Mutating a minibinder against a STAS-like protein

The target is a bacterial STAS-like domain-containing protein.

Target sequence: MTNMGEPFKINIFNVINSPFCIAPEDGHKIYELIVGALKEDKPVQLSFLNITMVITAFLNEAIGVLYKDFTPEMIDKIEYLDVSEDLRESFDASLDKVKSGAPIYYRHQQELDESTENILGE

Starting binder sequence: SLTERDRNIIAAIEFLQDELMGLIPSYRSIKSEAREAERSGNTAEAARLRRMLSFYKPSIARLLRRYDMVVKLFFHVD

Every structure and every shift in binding described here comes from computation, not measurement.

Problem: Trial 1 takes the starting binder as its template and puts leucine in place of Ile10 and tyrosine in place of His76. Ile10 rests on target Ser100 and Gly101, while His76 grazes target Ala57. How does predicted binding respond?

Solution: It is stronger, and this variant becomes the template. Leu10 keeps the old contacts and adds target Ile104, while Tyr76 lies against target Ala57 and hydrogen-bonds to Glu61. Either the added nonpolar contact or the new hydrogen bond could account for the gain.

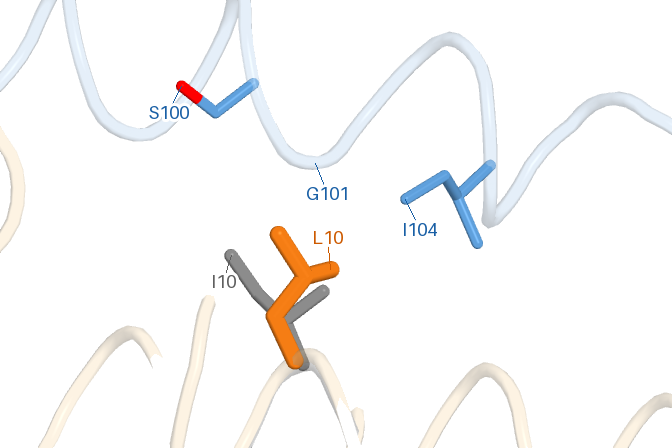
Leucine (orange) in place of binder Ile10 (gray), with target Ser100, Gly101 and Ile104 (blue). Each close-up shows one of several predicted models, with close polar atoms joined by dashes; the text counts only contacts that most of the models share.

Problem: Trial 2 puts aspartate in place of binder Ser1 and asparagine in place of Lys57. The Ser1 backbone hydrogen-bonds to target Asp96, and Lys57 lies against target Ile119, bonding to its backbone. What follows?

Solution: The pair is predicted to be neutral, so the template stays. Both new residues only brush those partners, while binder Asp18 gains a salt bridge to target Arg107. The lost bonds may be worth little, or the bridge may offset them.

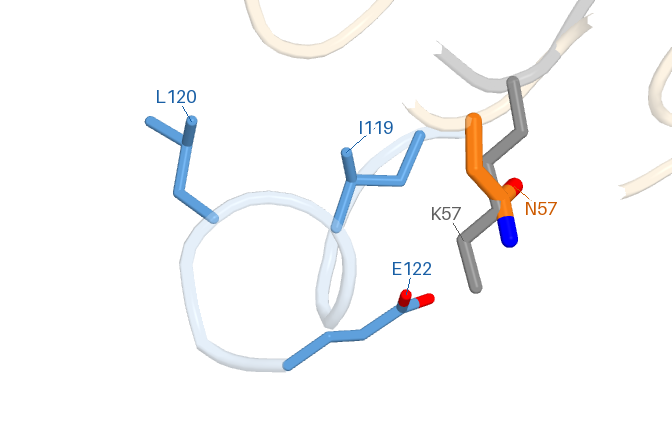
Asparagine in place of binder Lys57, with target Ile119, Leu120 and Glu122.

Problem: Trial 3 has glutamate in place of binder Ser1, whose backbone bonds to target Asp96, and leucine in place of binder Ile24, which touches target Ser115 and Ile119. What is the effect?

Solution: Predicted binding is about the same, and the template is kept. Glu1 retains the backbone bond, which needs no particular side chain. Leu24 holds target Ser115 but loses Ile119, apparently at little cost.

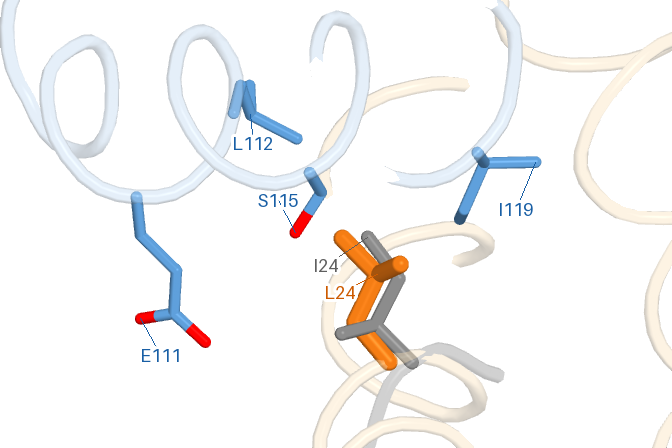
Leucine in place of binder Ile24, near target Ser115 and Ile119.

Problem: Trial 4 puts tyrosine in place of each of binder Leu20, Phe74 and Phe75. Leu20 touches target Leu112, and Phe74 meets target Lys97 and Gly101. Phe75 sits against target Asn60, Gly101 and Tyr105, with a backbone bond to Ala57. How does the variant compare?

Solution: It roughly ties the template in silico and is set aside. Tyr20 adds hydrogen bonds to target Thr116, Tyr74 bonds to the target's Lys97 backbone, and Tyr75 still meets target Asn60 and Tyr105. Binder Val77 loses its bond to target Lys97. New hydrogen bonds may bring little when they replace bonds to water.

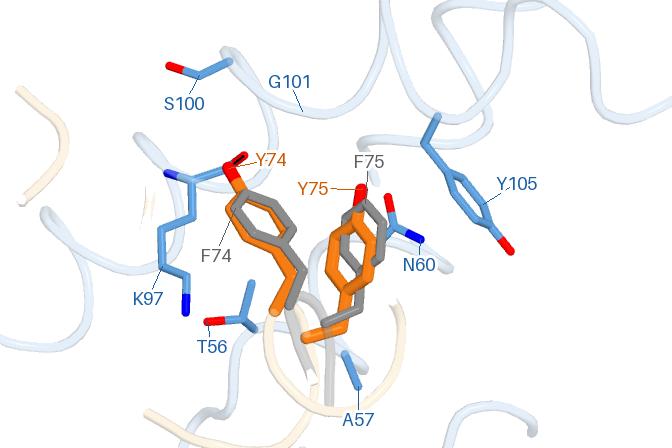
Tyrosines in place of binder Phe74 and Phe75, near target Asn60, Lys97, Gly101 and Tyr105.

Problem: Trial 5 tests valine in place of binder Leu10 and isoleucine in place of Asp78. Leu10 covers target Ser100, Gly101 and Ile104. Asp78, at the binder's tail, hydrogen-bonds to target Thr56 and pairs with Lys97. What happens?

Solution: These mutations are expected to hurt and are dropped. The shorter Val10 hardly reaches target Gly101 and Ile104, and Ile78 finds no stable partner. Looser packing and the missing polar contacts are both plausible causes.

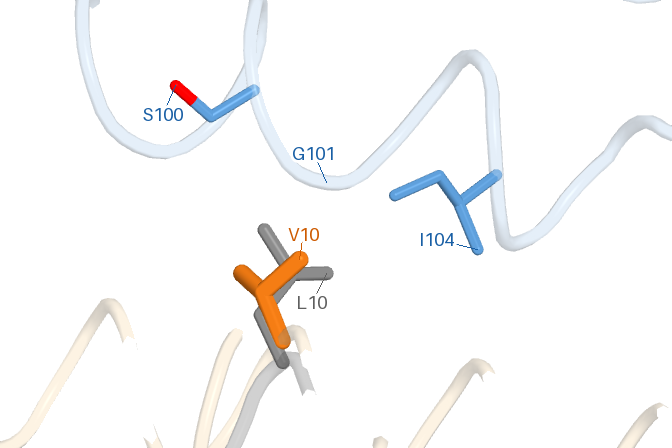
Valine in place of binder Leu10, with target Ser100, Gly101 and Ile104.

Problem: Trial 6 puts leucine in place of binder Met21 and tyrosine in place of Phe74. Met21 touches target His108, Glu111 and Leu112, and Phe74 rests on target Lys97 and Gly101. How does this pair fare?

Solution: The variant outperforms the template in silico and replaces it. Leu21 keeps target His108 and Leu112, while Tyr74 preserves the ring's contacts and adds a bond to the target's Lys97 backbone. That bond or leucine's lower flexibility may help, though Tyr74 also appears in the neutral trial 4.

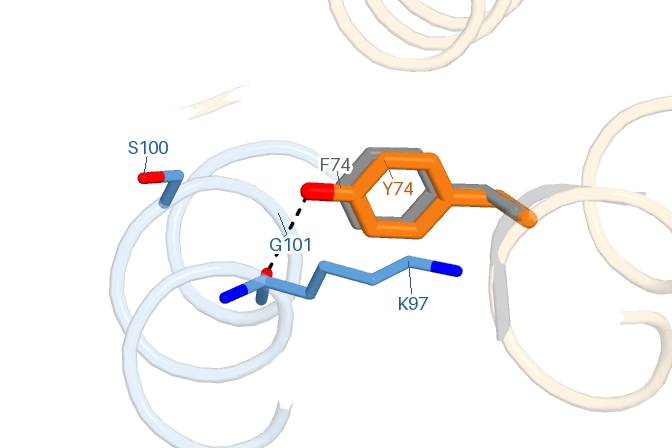
Tyrosine in place of binder Phe74, with target Lys97, Ser100 and Gly101.

Problem: Trial 7 has isoleucine in place of Gln17 and asparagine in place of Lys31, both on the binder's first helix. Gln17 hydrogen-bonds to the target backbone at Ile104 and Tyr105, and Lys31 forms a salt bridge with target Glu122. What is predicted?

Solution: Predicted binding is far weaker, and the template stands. The complex cannot be modelled reliably, so new contacts are unknown. Isoleucine's side chain cannot hydrogen-bond and asparagine has no charge, so either loss may matter.

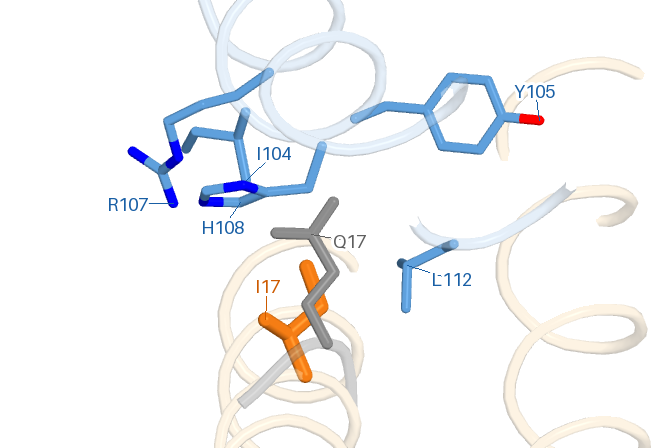
Isoleucine in place of binder Gln17, overlaid on the template's pose near target Ile104 and Tyr105.

Problem: Trial 8 puts phenylalanine in place of binder Gln17 and proline in place of Lys57. Gln17 bonds to the target backbone as before, while Lys57 touches target Ile119 and Leu120 and bonds to the Glu122 backbone. What results?

Solution: The pair is predicted to be strongly deleterious and is discarded. No trustworthy bound arrangement emerges. Phenylalanine lacks glutamine's hydrogen-bonding amide, and proline may distort the binder's second helix.

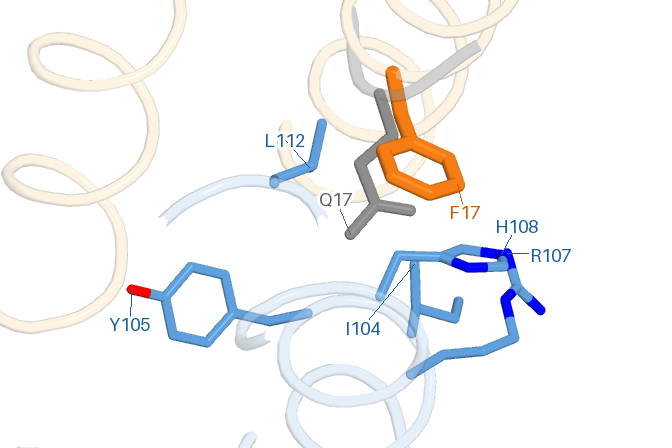
Phenylalanine in place of binder Gln17, overlaid on the template's pose near target Ile104, Tyr105 and His108.

Problem: Trial 9 combines leucine in place of binder Ile60, glutamine in place of Tyr74 and threonine in place of Phe75. Ile60 touches target Thr116, Ile119 and Leu120, while the two rings together cover target Asn60, Lys97, Gly101, Ala102 and Tyr105. How does the variant do?

Solution: It underperforms badly in silico, leaving the template unchanged. Its placement on the target is uncertain. Removing both rings probably strips away a broad packing surface, although no mutation is tested alone.

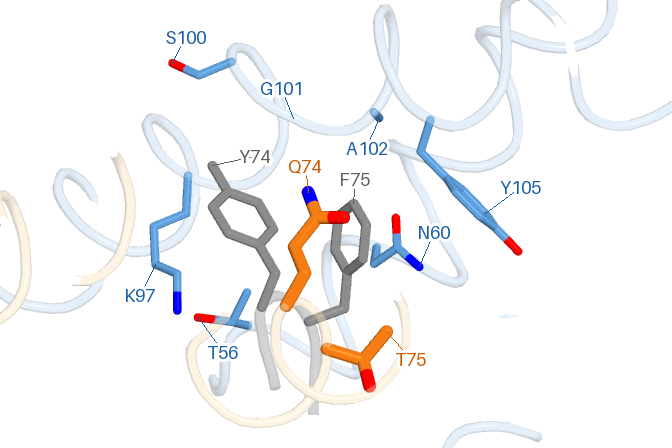
Glutamine and threonine in place of binder Tyr74 and Phe75, overlaid on the template's pose near target Lys97, Gly101 and Tyr105.

Problem: Trial 10 puts proline in place of binder Asp6 and asparagine in place of Gln17. Asp6 forms a salt bridge with target Lys97, and Gln17 bonds to the backbone of target Ile104 and Tyr105. What changes?

Solution: The mutations are expected to hurt greatly and are not kept. Pro6 touches target Lys97 without the bridge. Asn17 loses the backbone bonds and only skims target His108 and Leu112, suggesting that the shorter amide cannot reach. Proline may also strain the helix.

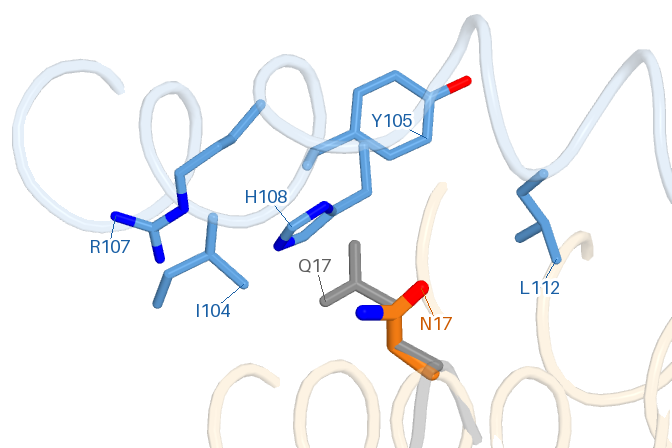
Asparagine in place of binder Gln17, near target Ile104, Tyr105, His108 and Leu112.

Problem: Trial 11 has glutamine in place of binder Tyr74 and asparagine in place of Phe75. Both rings meet target Gly101, with Tyr74 also on target Lys97 and Phe75 on target Asn60, Ala102 and Tyr105. What is the outcome?

Solution: Predicted binding is much weaker, so the template remains. There is no dependable model of the contacts. Binder Ile60 is unchanged here, so swapping the rings for small polar groups is enough for a large loss, probably through lost packing.

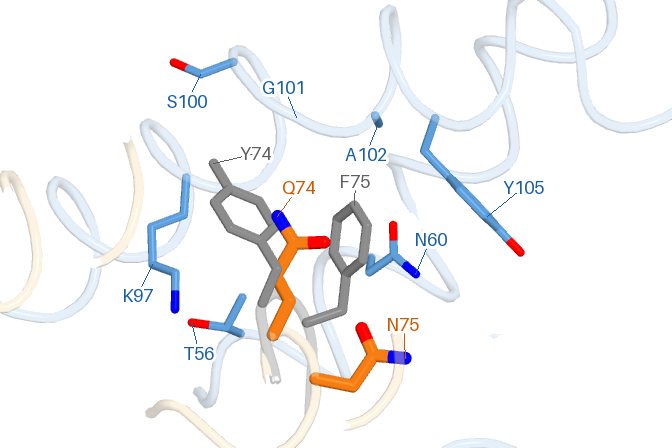
Glutamine and asparagine in place of binder Tyr74 and Phe75, overlaid on the template's pose near target Asn60, Lys97 and Tyr105.

Problem: Trial 12 tests valine in place of binder Tyr27 and glutamate in place of Phe75. Tyr27 lies on target Ile119 and Glu122, hydrogen-bonding to the latter. Phe75 contacts target Ala57, Asn60, Gly101, Ala102 and Tyr105. Where does predicted binding go?

Solution: It is far weaker, and the variant is dropped. Val27 keeps only target Ile119, and Glu75 only target Asn60. A charge probably suits the largely nonpolar site of Phe75 poorly, though losing tyrosine's contacts may contribute.

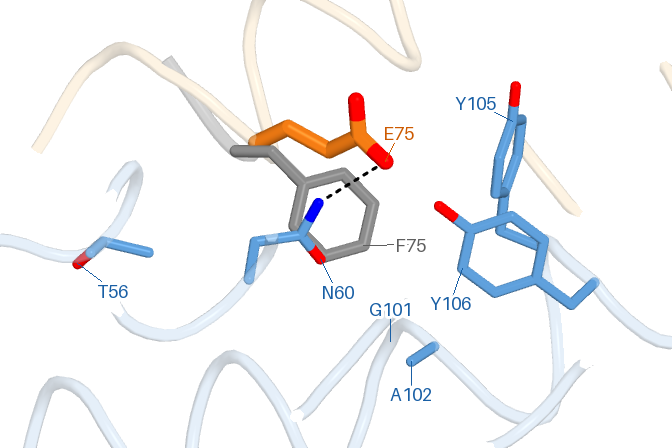
Glutamate in place of binder Phe75, near target Asn60, Gly101, Ala102 and Tyr105.

Problem: Trial 13 puts arginine in place of binder Tyr27 and histidine in place of Ile60. Tyr27 meets target Ile119 and Glu122, and Ile60 sits among target Thr116, Ile119 and Leu120. How does this compare with the template?

Solution: It is predicted to be deleterious and is not adopted. Arg27 keeps target Ile119 and forms a salt bridge with Glu122, but His60 retains only target Ile119. A polar ring may fit this nonpolar patch poorly, outweighing any benefit from the bridge.

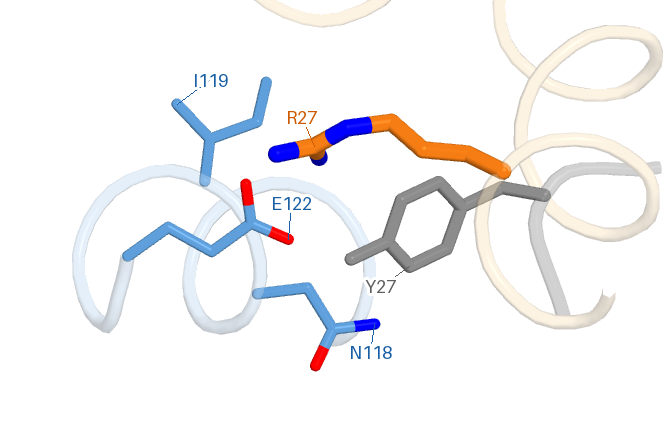
Arginine in place of binder Tyr27, with target Asn118, Ile119 and Glu122.

Problem: Trial 14 has threonine in place of binder Ser1 and aspartate in place of Ile13. The Ser1 backbone bonds to target Asp96, and Ile13 makes glancing contact with target Ile104. What should be expected?

Solution: The variant underperforms severely in silico, with no credible bound structure, and the template holds. The old contacts do not explain so large a loss. Since position 1 tolerates other residues in trials 2 and 3, Asp13 is the likelier cause, perhaps by destabilizing the binder's helix.

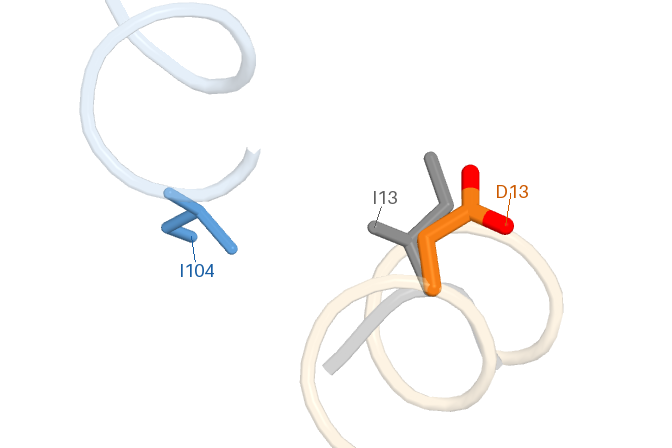
Aspartate in place of binder Ile13, overlaid on the template's pose beside target Ile104.

Problem: Trial 15 combines lysine in place of binder Pro25, arginine in place of Asn42 and leucine in place of Ile60. Pro25, in the first helix, and Asn42, in a loop, have no lasting target contact. Ile60 touches target Thr116, Ile119 and Leu120. What is the result?

Solution: The set is predicted to be beneficial and enters the template. Lys25 and Arg42 still lack target partners, Leu60 keeps the same ones, and binder Leu20 regains target Leu112. These contacts explain little. Removing proline may steady the helix, or leucine may fit more snugly.

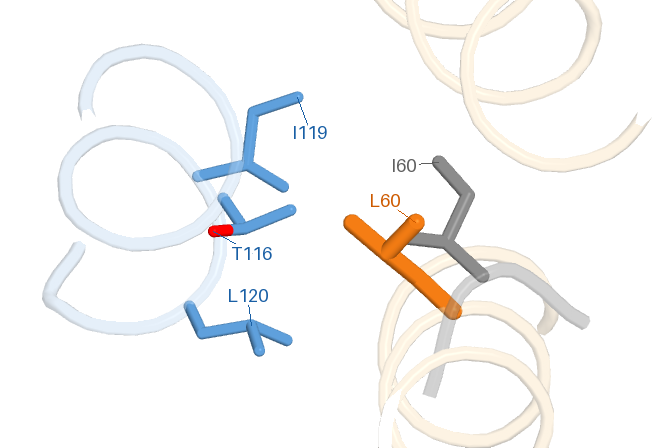
Leucine in place of binder Ile60, with target Thr116, Ile119 and Leu120.

Problem: Trial 16 puts alanine in place of binder Ser32 and lysine in place of Leu64. Ser32 has no regular target partner, while Leu64, on the second helix, touches target Thr116. How does the design respond?

Solution: The mutations are expected to help, and both join the template. Lys64 keeps target Thr116 and adds packing and a salt bridge with Asp113, while Ala32 stays off the interface. Binder Gln17 and Tyr67 lose their bonds to target Tyr105 and Gln109, respectively. The bridge is a plausible source of the gain, though alanine also favors helices.

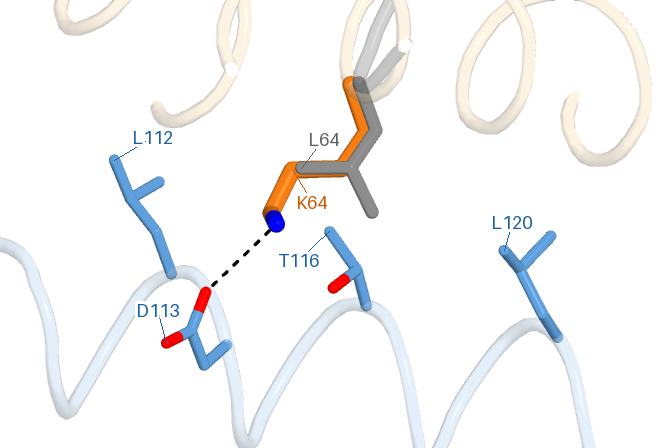
Lysine in place of binder Leu64, near target Asp113 and Thr116.

Problem: Trial 17 has leucine in place of binder Lys64 and phenylalanine in place of Tyr74. Lys64 engages target Asp113 and Thr116, and Tyr74 rests on target Lys97 and Gly101, bonding to the Lys97 backbone. What happens?

Solution: Predicted binding is weaker, and the template is retained. Leu64 loses target Asp113, and Phe74 loses the bond to the target's Lys97 backbone. The hydrogen bonds lost in trial 16 return but apparently do not compensate. The cost cannot be divided between the two mutations.

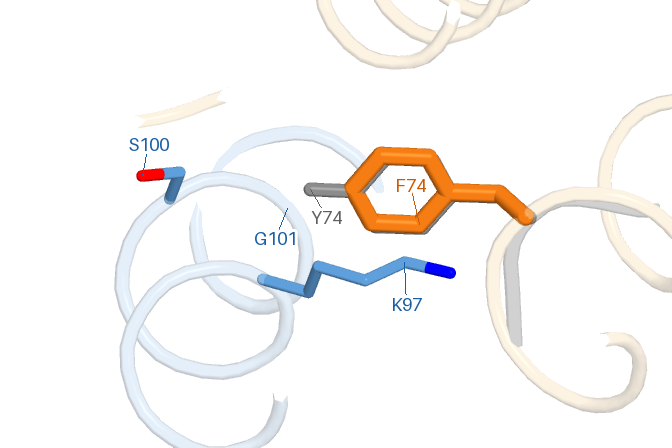
Phenylalanine in place of binder Tyr74, with target Lys97, Ser100 and Gly101.

The best design comes from trial 16, and its predicted binding is far stronger than the starting binder's. It carries the new residues Leu10, Leu21, Lys25, Ala32, Arg42, Leu60, Lys64, Tyr74 and Tyr76.

Final binder sequence: SLTERDRNILAAIEFLQDELLGLIKSYRSIKAEAREAERSGRTAEAARLRRMLSFYKPSLARLKRRYDMVVKLYFYVD

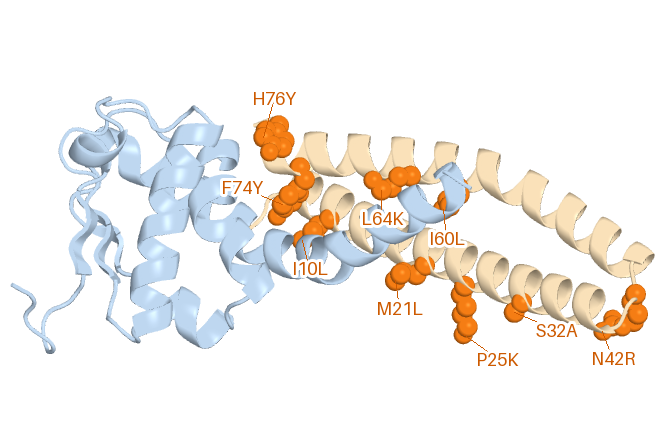
The final complex, with the target pale blue, the binder pale orange and the side chains that differ from the start as orange spheres.

On the binder's first helix, the predictions favor glutamine at position 17, long enough to hydrogen-bond to the target backbone at Ile104. Leucines at binder positions 10 and 21 flank it, meeting target Ile104 and Leu112, and tyrosine at 27 reaches target Ile119 and Glu122.

On the second helix, they favor aromatic rings at 74 and 75 against target Lys97, Gly101 and Tyr105, a branched nonpolar residue at 60 against target Ile119 and Leu120, lysine at 64 facing target Asp113, and tyrosine at 76 near target Glu61. Aspartates at binder positions 6 and 78 complement target Lys97.

The predictions disfavor shortening binder Gln17 or making it nonpolar, trading the rings at 74 and 75 for small polar or charged groups, placing aspartate at 13 or histidine at 60, and introducing proline into either helix. Each preference is inferred from mutations tested in combination.